The nanobody covered a largely helical face of ribosomal protein L18 from a flowering plant, together with a neighbouring strand and loops. This surface mixed aromatic and aliphatic side chains with charged and polar ones. All structures and outcomes here were computed, and no affinity was measured.

Target sequence: MSLAKRYVLRLFISLKYVTANVVDRQSGRVVVTASSVEKPLRDGLECGRTCNAKAAAAVGEVLAMRIKVDGLAREPIHAAAAKEIEKKGFKNRTKVWAILNALRNHGVNLHIDDDGDHRPHV

Starting nanobody: QVQLVQSGGGLVQAGGSLRLSCAASVRISSIFSMGWYRQAPGKQRELVADILRRGKGAYADSGKGRFTISRDNAKNTVYLQMNRLKPEDTAVYYCHAELTSPGQPEAWGQGTQVTVSS

This is the structural model for those sequences.
């Protein structure tokens, strides 16, 4: 346990695609991934032309399943939610929340940052 | 669990103003994010504005410069002030909260009709 935040969530969101990765900062590698363009998700999605919040939720559900299969369900996974929301822009806020909520609902030990990096202790 | 109760809304002429209110059954300082979505007939529900627990309000392009989201912790209520309303703002407005709790990640208000006549 050499890093305070060993596992971090990284999101990649575009008009047509959603990808969510768990990065192991100790190795620098993506250790779990899920994307809306994968065959299992595409076969189950009915979102037509747009990759919407429903598709983002499905990505989160699959990621949660894979996190459990890979034995990481009890490992803290850190999400800088405020930063992700700001970086992704207003149009994508609903998709970000859909992913995070799906992870929470499916038993991932998700640590959500609600104040950013410079929050003083209160 | 957490419930959101909306008030405000109604019929207003173009150029007018309305303030929407959303009261929560828990302290709003404990809610990660609150905001409003709207849904016009035949359209998808879209996020209009939200405010993070310790952040400033953020707005969709359709309401920028006209809409202001704010919170009043003493009244346990979040407000959407809508100025210079246009007929295109006509929709049902839904208050929404991100709770991030495992049992209830989000909550929705009952909806309120806003109608802007020309």
């Amino acid at each position: 346990m050499s890093l305070a935040k060993r596992y971090v969530l990284r999101l990649f969101i575009s008009l047509k695609y959603v990808t969510a990765n768990v990065v192991d900062r100790q190795s620098g590698r993506v250790v779990v991934t899920a994307s809306s363009v994968e065959k299992p998700l595409r076969d189950g999605l009915e979102c037509g032309r747009t990759c919407n919040a429903k598709a983002a939720a499905a990505v989160g559900e699959v990621l949660a399943m894979r996190i459990k299969v890979d034995g990481l369900a009890r490992e803290p996974i850190h999400a800088a939610a405020a930063k992700e929301i700001e970086k992704k822009g207003f149009k994508n806020r609903t998709k970000v929340w859909a992913i995070l909520n799906a992870l929470r609902n499916h038993g991932v030990n998700l640590h959500i940052d609600d104040d950013g990096d410079h929050r003083p202790h209160v | 669990q957490v419930q959101l109760v909306q008030s405000g809304g109604g019929l207003v002429q173009a150029g007018g103003s309305l303030r929407l209110s959303c009261a929560a059954s828990v302290r709003i300082s404990s809610i990660f994010s609150m905001g409003w979505y709207r849904q016009a007939p035949g359209k998808q529900r879209e996020l209009v504005a939200d405010i993070l627990r310790r952040g400033k309000g953020a707005y969709a392009d359709s309401g920028k410069g006209r809409f202001t989201i704010s919170r009043d912790n003493a009244k346990n209520t979040v407000y959407l002030q809508m100025n210079r309303l246009k007929p295109e703002d006509t929709a049902v407005y839904y208050c929404h909260a991100e709770l991030t709790s495992p049992g209830q990640p989000e909550a929705w208000g009952q909806g309120t009709q806003v109608t802007v006549s020309s």

Residues were numbered sequentially along each chain, not by an antibody scheme. Each step was compared with the reference, the best design up to that point.

The first step was Asp50Glu in the binder's CDR2, where the aspartate lay against the target's Arg93 and formed a salt bridge with it. The predicted verdict was a loss. The variant could not be placed on the target with confidence. Since the charge was unchanged, the extra methylene may have spoiled the geometry of the ion pair.

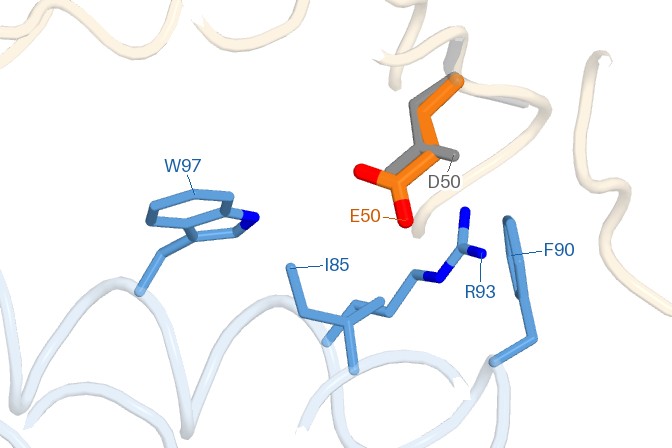
Asp50Glu, laid onto the earlier pose near the target's Ile85, Phe90, Arg93 and Trp97, with the old side chain gray, the new one orange and target residues blue. Here and below, any dashes link polar atoms that lie close in one sampled model; some don't hold up in repeat predictions, and the text doesn't count them.

Glu98Phe, in CDR3, replaced a glutamate that rested on the target's Trp97 and hydrogen-bonded to its Asn101. Predicted binding moved upward, and the variant became the reference. The ring contacted the target's Trp97, Leu100, Asn101, Arg104 and Ile112. This mostly nonpolar patch probably suited an aromatic ring better than a carboxylate, which is costly to bury.

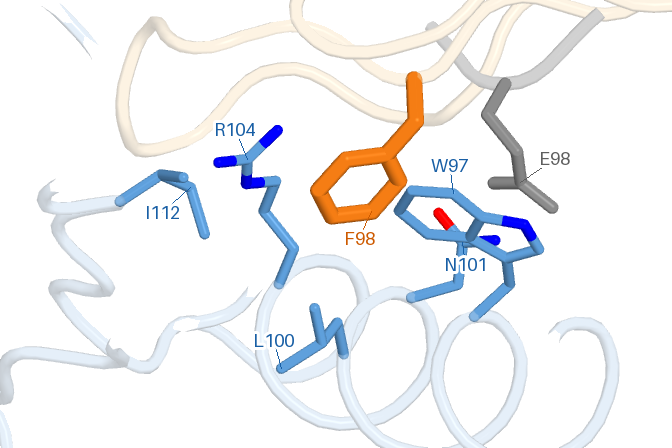
Glu98Phe among the target's Trp97, Leu100, Asn101, Arg104 and Ile112.

Gly103Ala added a methyl group to a CDR3 residue that only grazed the target's Arg104. Relative to the reference, predicted binding deteriorated sharply, and no reliable pose emerged. So faint a contact did not explain this, but the loop may have needed a backbone conformation that glycine adopts more easily.

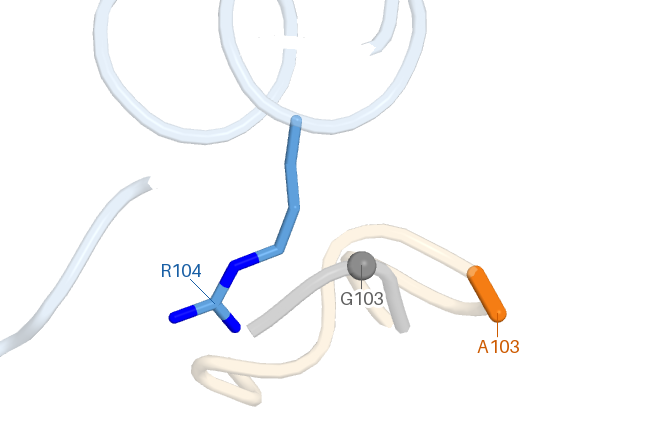
Gly103Ala, laid onto the earlier pose beside the target's Arg104.

The next step combined Arg54Asn and Ala58Tyr in CDR2. The arginine had leaned on the target's Asp114, and the alanine on its Phe90. With both in place, the binder was predicted to underperform the reference badly. Its position became uncertain. Crowding by the tyrosine or loss of the positive charge could have been responsible.

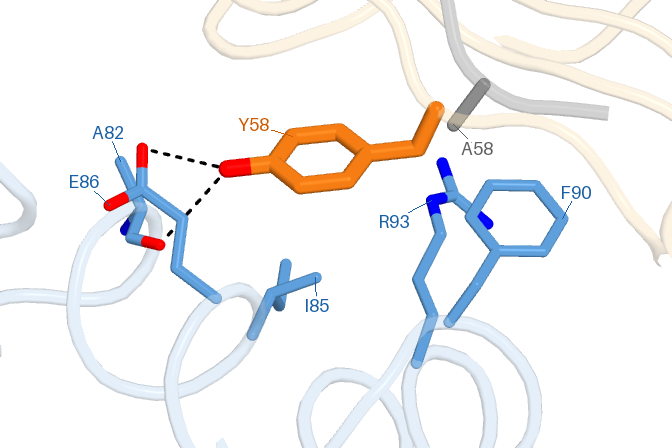
Ala58Tyr near the target's Ile85, Glu86, Phe90 and Arg93.

Glu106Asn shortened and neutralised a CDR3 side chain that lay against the target's Asn101. The predicted strength of binding grew greatly, and this variant became the reference. The asparagine hydrogen-bonded to the target's Asn105 and to both the side chain and backbone of its Asn101. An amide can donate as well as accept hydrogen bonds, which likely suited these partners.

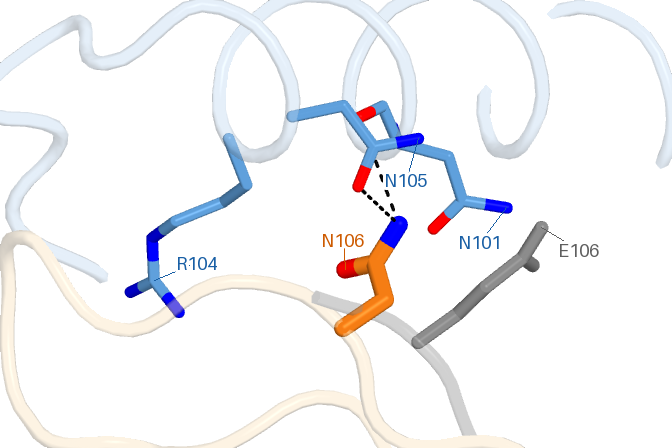
Glu106Asn beside the target's Asn101, Arg104 and Asn105.

Gly55Asp introduced a charge in CDR2, where the glycine had brushed the target's Glu86. Engagement with the target was predicted to be impaired. The aspartate gained a salt bridge to the target's Arg93 but sat close to the like charge of Glu86, and the binder's Asn106 lost its bond to the target backbone. Repulsion may have outweighed the new attraction.

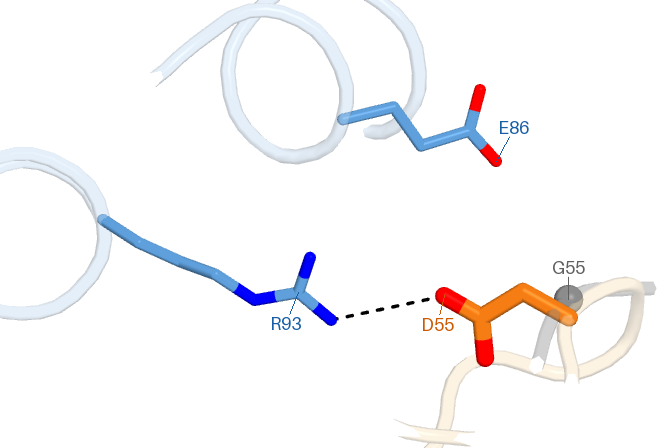
Gly55Asp with the target's Glu86 and Arg93.

Phe98Val removed the ring that now covered the target's Trp97, Leu100, Arg104 and Ile112. The computed verdict was a heavy loss. Valine reached only Trp97, and the binder's Gln104 and Asn106 each gave up a hydrogen bond. A small hydrophobic group apparently could not span the patch.

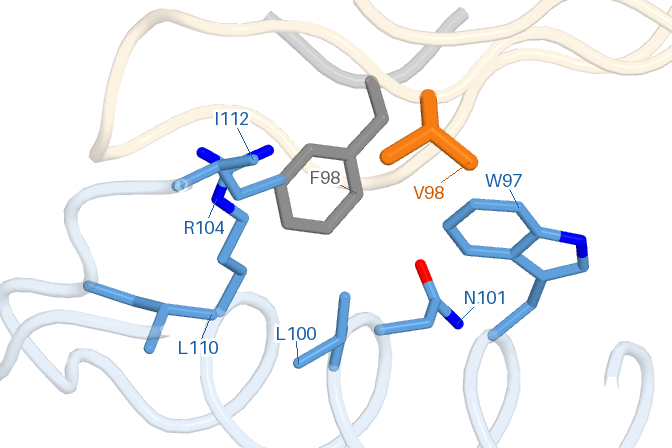
Phe98Val facing the target's Trp97, Leu100, Arg104 and Ile112.

Arg54Tyr was then paired with Pro105Gly. The arginine formed a salt bridge with the target's Asp114, while the CDR3 proline lightly touched its Arg104 and Asn105. Predicted binding moved downward. Both replacements merely skimmed the target, and the binder's Gln104 lost its backbone hydrogen bond to the target's Arg104. The missing salt bridge, a looser loop or both could have mattered.

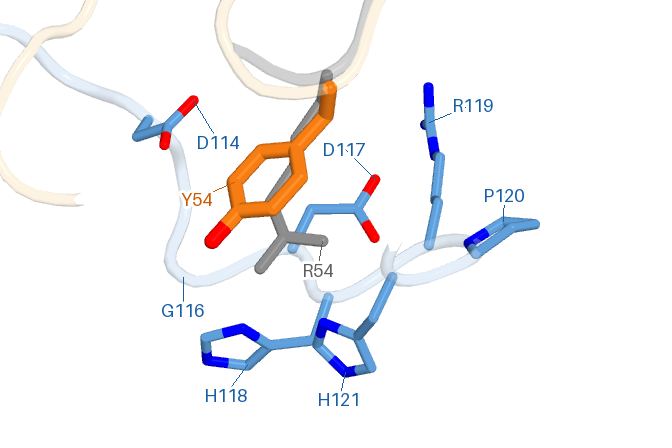
Arg54Tyr near the target's Asp114, His118, Arg119 and Pro120.

Ser101Gly altered a CDR3 residue with a backbone hydrogen bond to the target's Arg104. Against the reference, modelled binding deteriorated. The glycine kept only a marginal contact with that arginine. Although the bond did not need the serine side chain, added flexibility may have let the backbone drift.

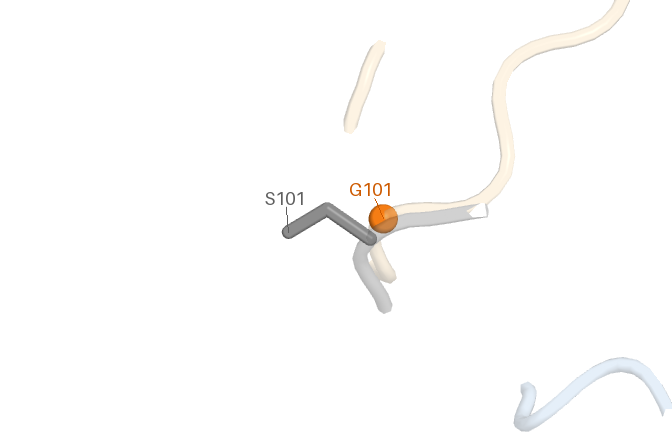
Ser101Gly, with no target residue close enough to be drawn.

Ser33Val in CDR1 came together with Pro102Leu in CDR3. The serine had rested on the target's Trp97, and the proline on its His111. With these swaps, the binder was predicted to fall far short of the reference. Valine still met Trp97, but the binder's Phe98 no longer did, and leucine hardly touched the target around His111. Either crowding at the tryptophan or a reshaped loop was plausible.

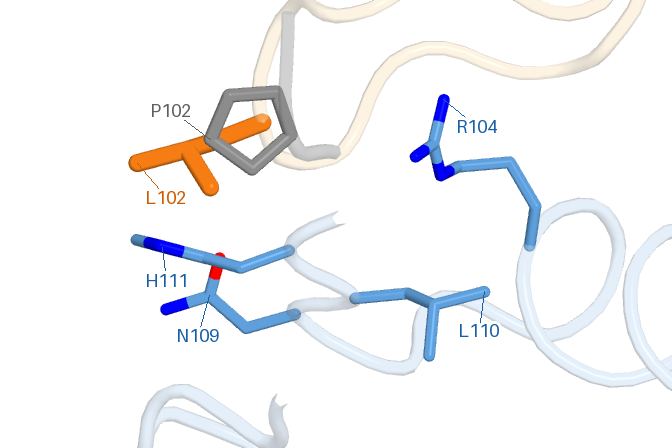
Pro102Leu near the target's Asn109, Leu110 and His111.

Ser33Ala was combined with Thr100Ile, the serine again lying on the target's Trp97 and the CDR3 threonine just reaching its Arg104. The predicted strength of binding grew, and both swaps entered the reference. Alanine kept the Trp97 contact, the binder's His96 joined it there, and Ile100 made a backbone hydrogen bond to the target's Arg104. Subtle repacking may have helped, though neither swap could be credited alone.

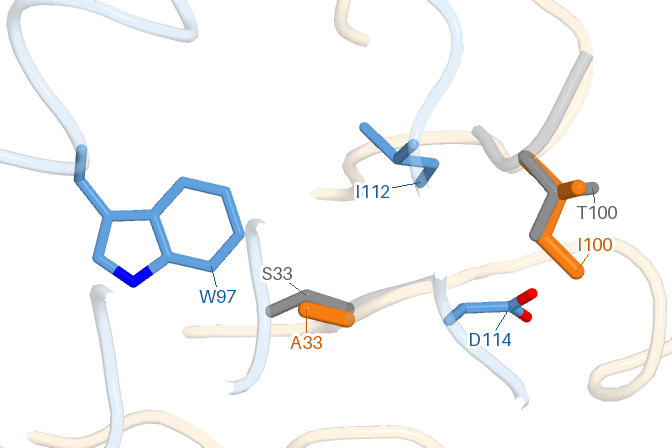
Thr100Ile and Ser33Ala with the target's Trp97, Ile112 and Asp114.

Phe98Ile put a branched chain in place of the ring lying across the target's Trp97, Leu100, Arg104 and Ile112. Engagement was predicted to be severely impaired. Like valine, isoleucine retained only Trp97, again suggesting that hydrophobicity without the ring's reach and shape was insufficient.

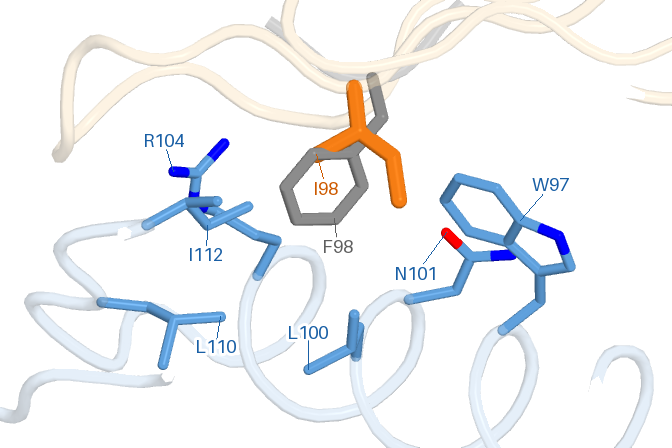
Phe98Ile facing the target's Trp97, Leu100, Arg104 and Ile112.

Pro102Arg exchanged the binder's proline on the target's His111 for a long, charged residue. The predicted verdict was a loss. Arginine kept that contact and added a hydrogen bond to the target's Asn109, while the binder's His96 left the target's Trp97. The proline's rigidity was perhaps worth more than the added bond.

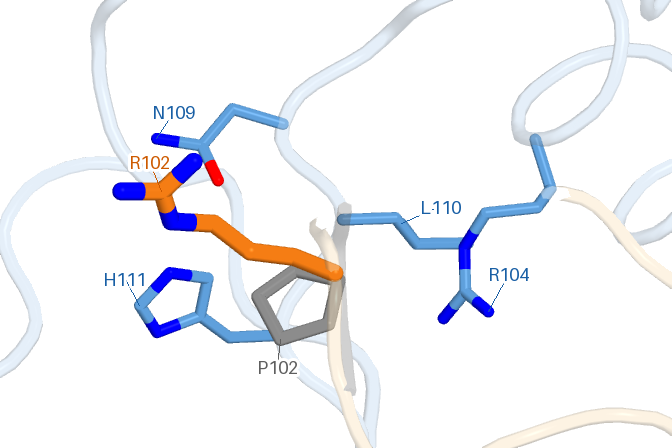
Pro102Arg beside the target's Asn109, Leu110 and His111.

Phe98Tyr added a hydroxyl to the ring on the target's Trp97 patch, and Asn106Glu accompanied it, replacing the amide bonded to the target's Asn101 and Asn105. Predicted binding moved steeply downward. Tyrosine held only Trp97, and glutamate scarcely met Asn101. Undoing the earlier swap at position 106 probably contributed, so the hydroxyl's own cost remained unknown.

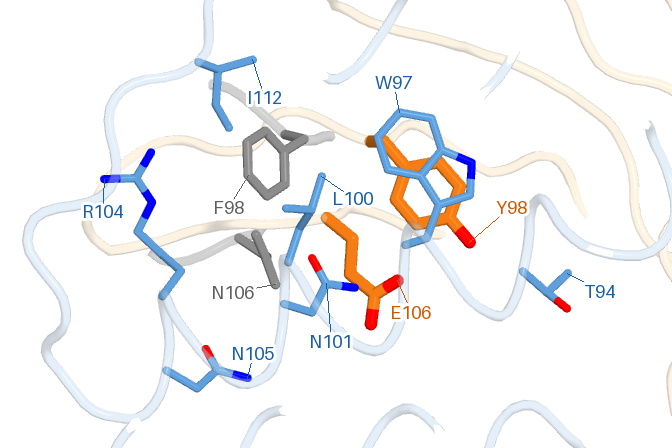
Phe98Tyr and Asn106Glu with the target's Trp97, Leu100, Asn101 and Asn105.

Ser30Arg, at a CDR1 position without a steady contact, was paired with Asn106Asp, which changed the same bonded amide. Relative to the reference, predicted binding deteriorated. The arginine found no lasting partner. Aspartate kept a hydrogen bond to the target's Asn105 but none to its Asn101, consistent with a need for a donor, although the swaps were not separated.

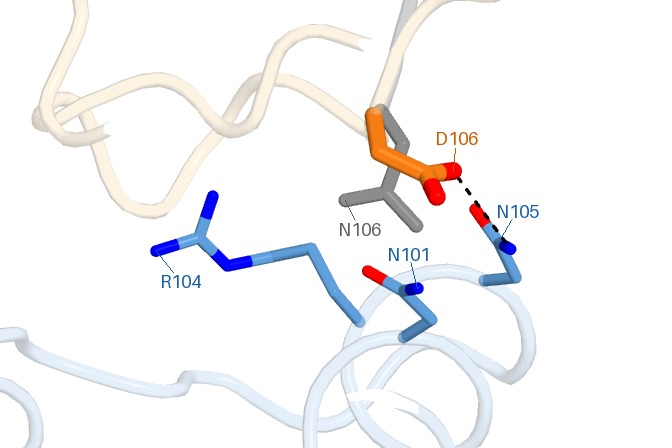
Asn106Asp beside the target's Asn101, Arg104 and Asn105.

Leu52Val in CDR2 was joined by His96Tyr in CDR3. The leucine covered the target's Ala82, Ile85 and Glu86, while the histidine touched its Trp97 and hydrogen-bonded to its Asn101. With both in place, the binder was predicted to trail the reference widely. Valine reached only Ile85, tyrosine kept Trp97 without the hydrogen bond, and the binder's Asn106 lost some of its hold on Asn101. Both packing and polar contacts seemed to suffer.

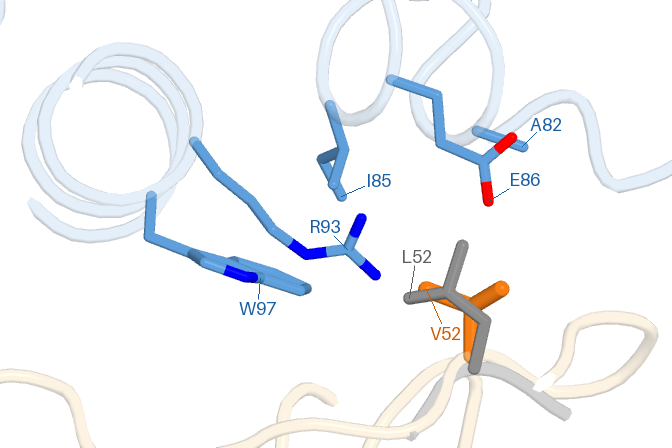
Leu52Val near the target's Ala82, Ile85 and Glu86.

Phe32Met replaced a CDR1 ring set against the target's Ala81, Ala82, Ile85, Trp97 and Ile112. The predicted strength of binding shrank. Methionine kept all of these but Ile85, and the binder's His96 slipped from Trp97. The flexible chain probably filled the space less well.

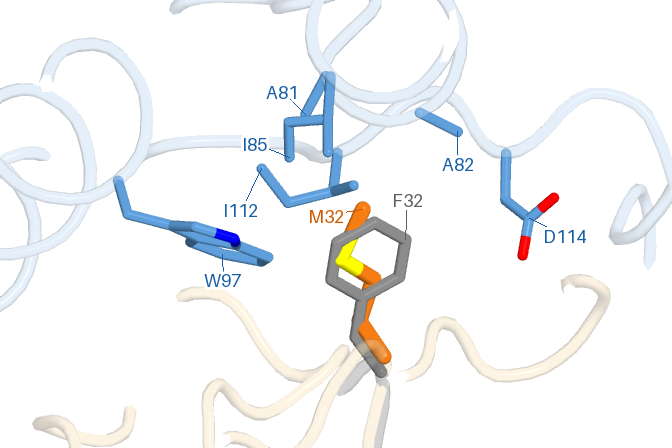
Phe32Met among the target's Ala81, Ala82, Ile85, Trp97 and Ile112.

Phe32Ala and Phe98Leu together removed both binder rings adjoining the target's Trp97 and Ile112. Engagement was predicted to be greatly impaired. Alanine touched only Ile112, while leucine retained Trp97, Leu100 and Ile112 but lost Arg104. The reduced nonpolar cover was the likely cause, though each swap's share was unresolved.

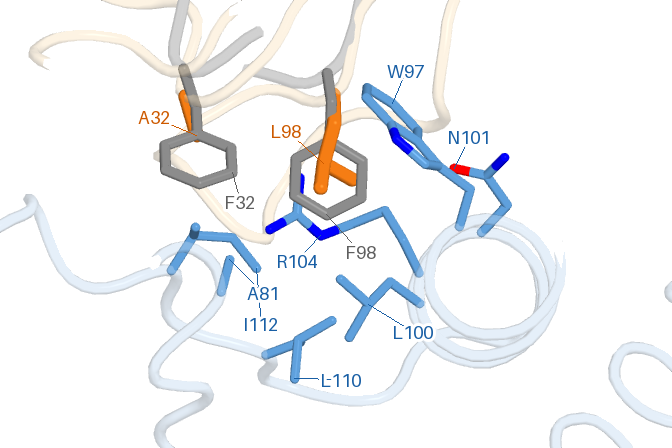
Phe98Leu and Phe32Ala with the target's Ala81, Trp97, Leu100 and Ile112.

The best design overall therefore carried Ser33Ala, Glu98Phe, Thr100Ile and Glu106Asn. It had a confidently modelled interface and was predicted to bind far better than the starting nanobody.

Final sequence: QVQLVQSGGGLVQAGGSLRLSCAASVRISSIFAMGWYRQAPGKQRELVADILRRGKGAYADSGKGRFTISRDNAKNTVYLQMNRLKPEDTAVYYCHAFLISPGQPNAWGQGTQVTVSS

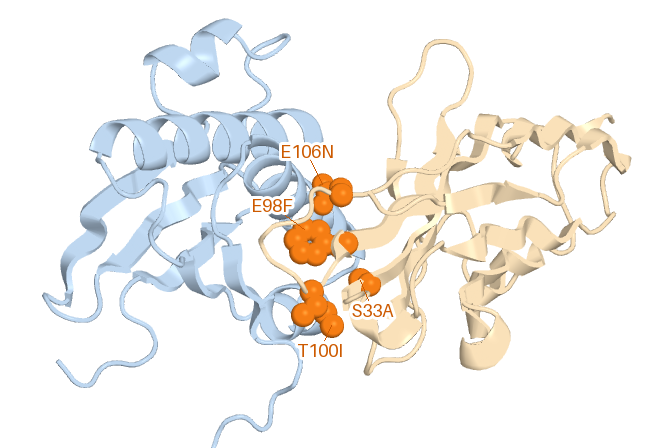
The final complex, with the target pale blue, the binder pale orange and the side chains that differ from the start as orange spheres.

On this target, the predictions favored phenylalanines at binder positions 32 and 98, covering the nonpolar surface around the target's Trp97 and Ile112. They also favored a short, neutral amide at binder position 106, facing the target's Asn101 and Asn105. Around this core, the preferred design kept Asp50 paired with the target's Arg93, Leu52 against its Ile85, and His96 and a small residue at position 33 beside its Trp97. The binder's Ser101, Pro102 and Gly103 were best left alone, probably because they shaped the CDR3 backbone that held the target's Arg104. The changes to avoid were smaller aliphatic replacements for the phenylalanines, a longer acid at position 50, and carboxylates at positions 55, 98 or 106.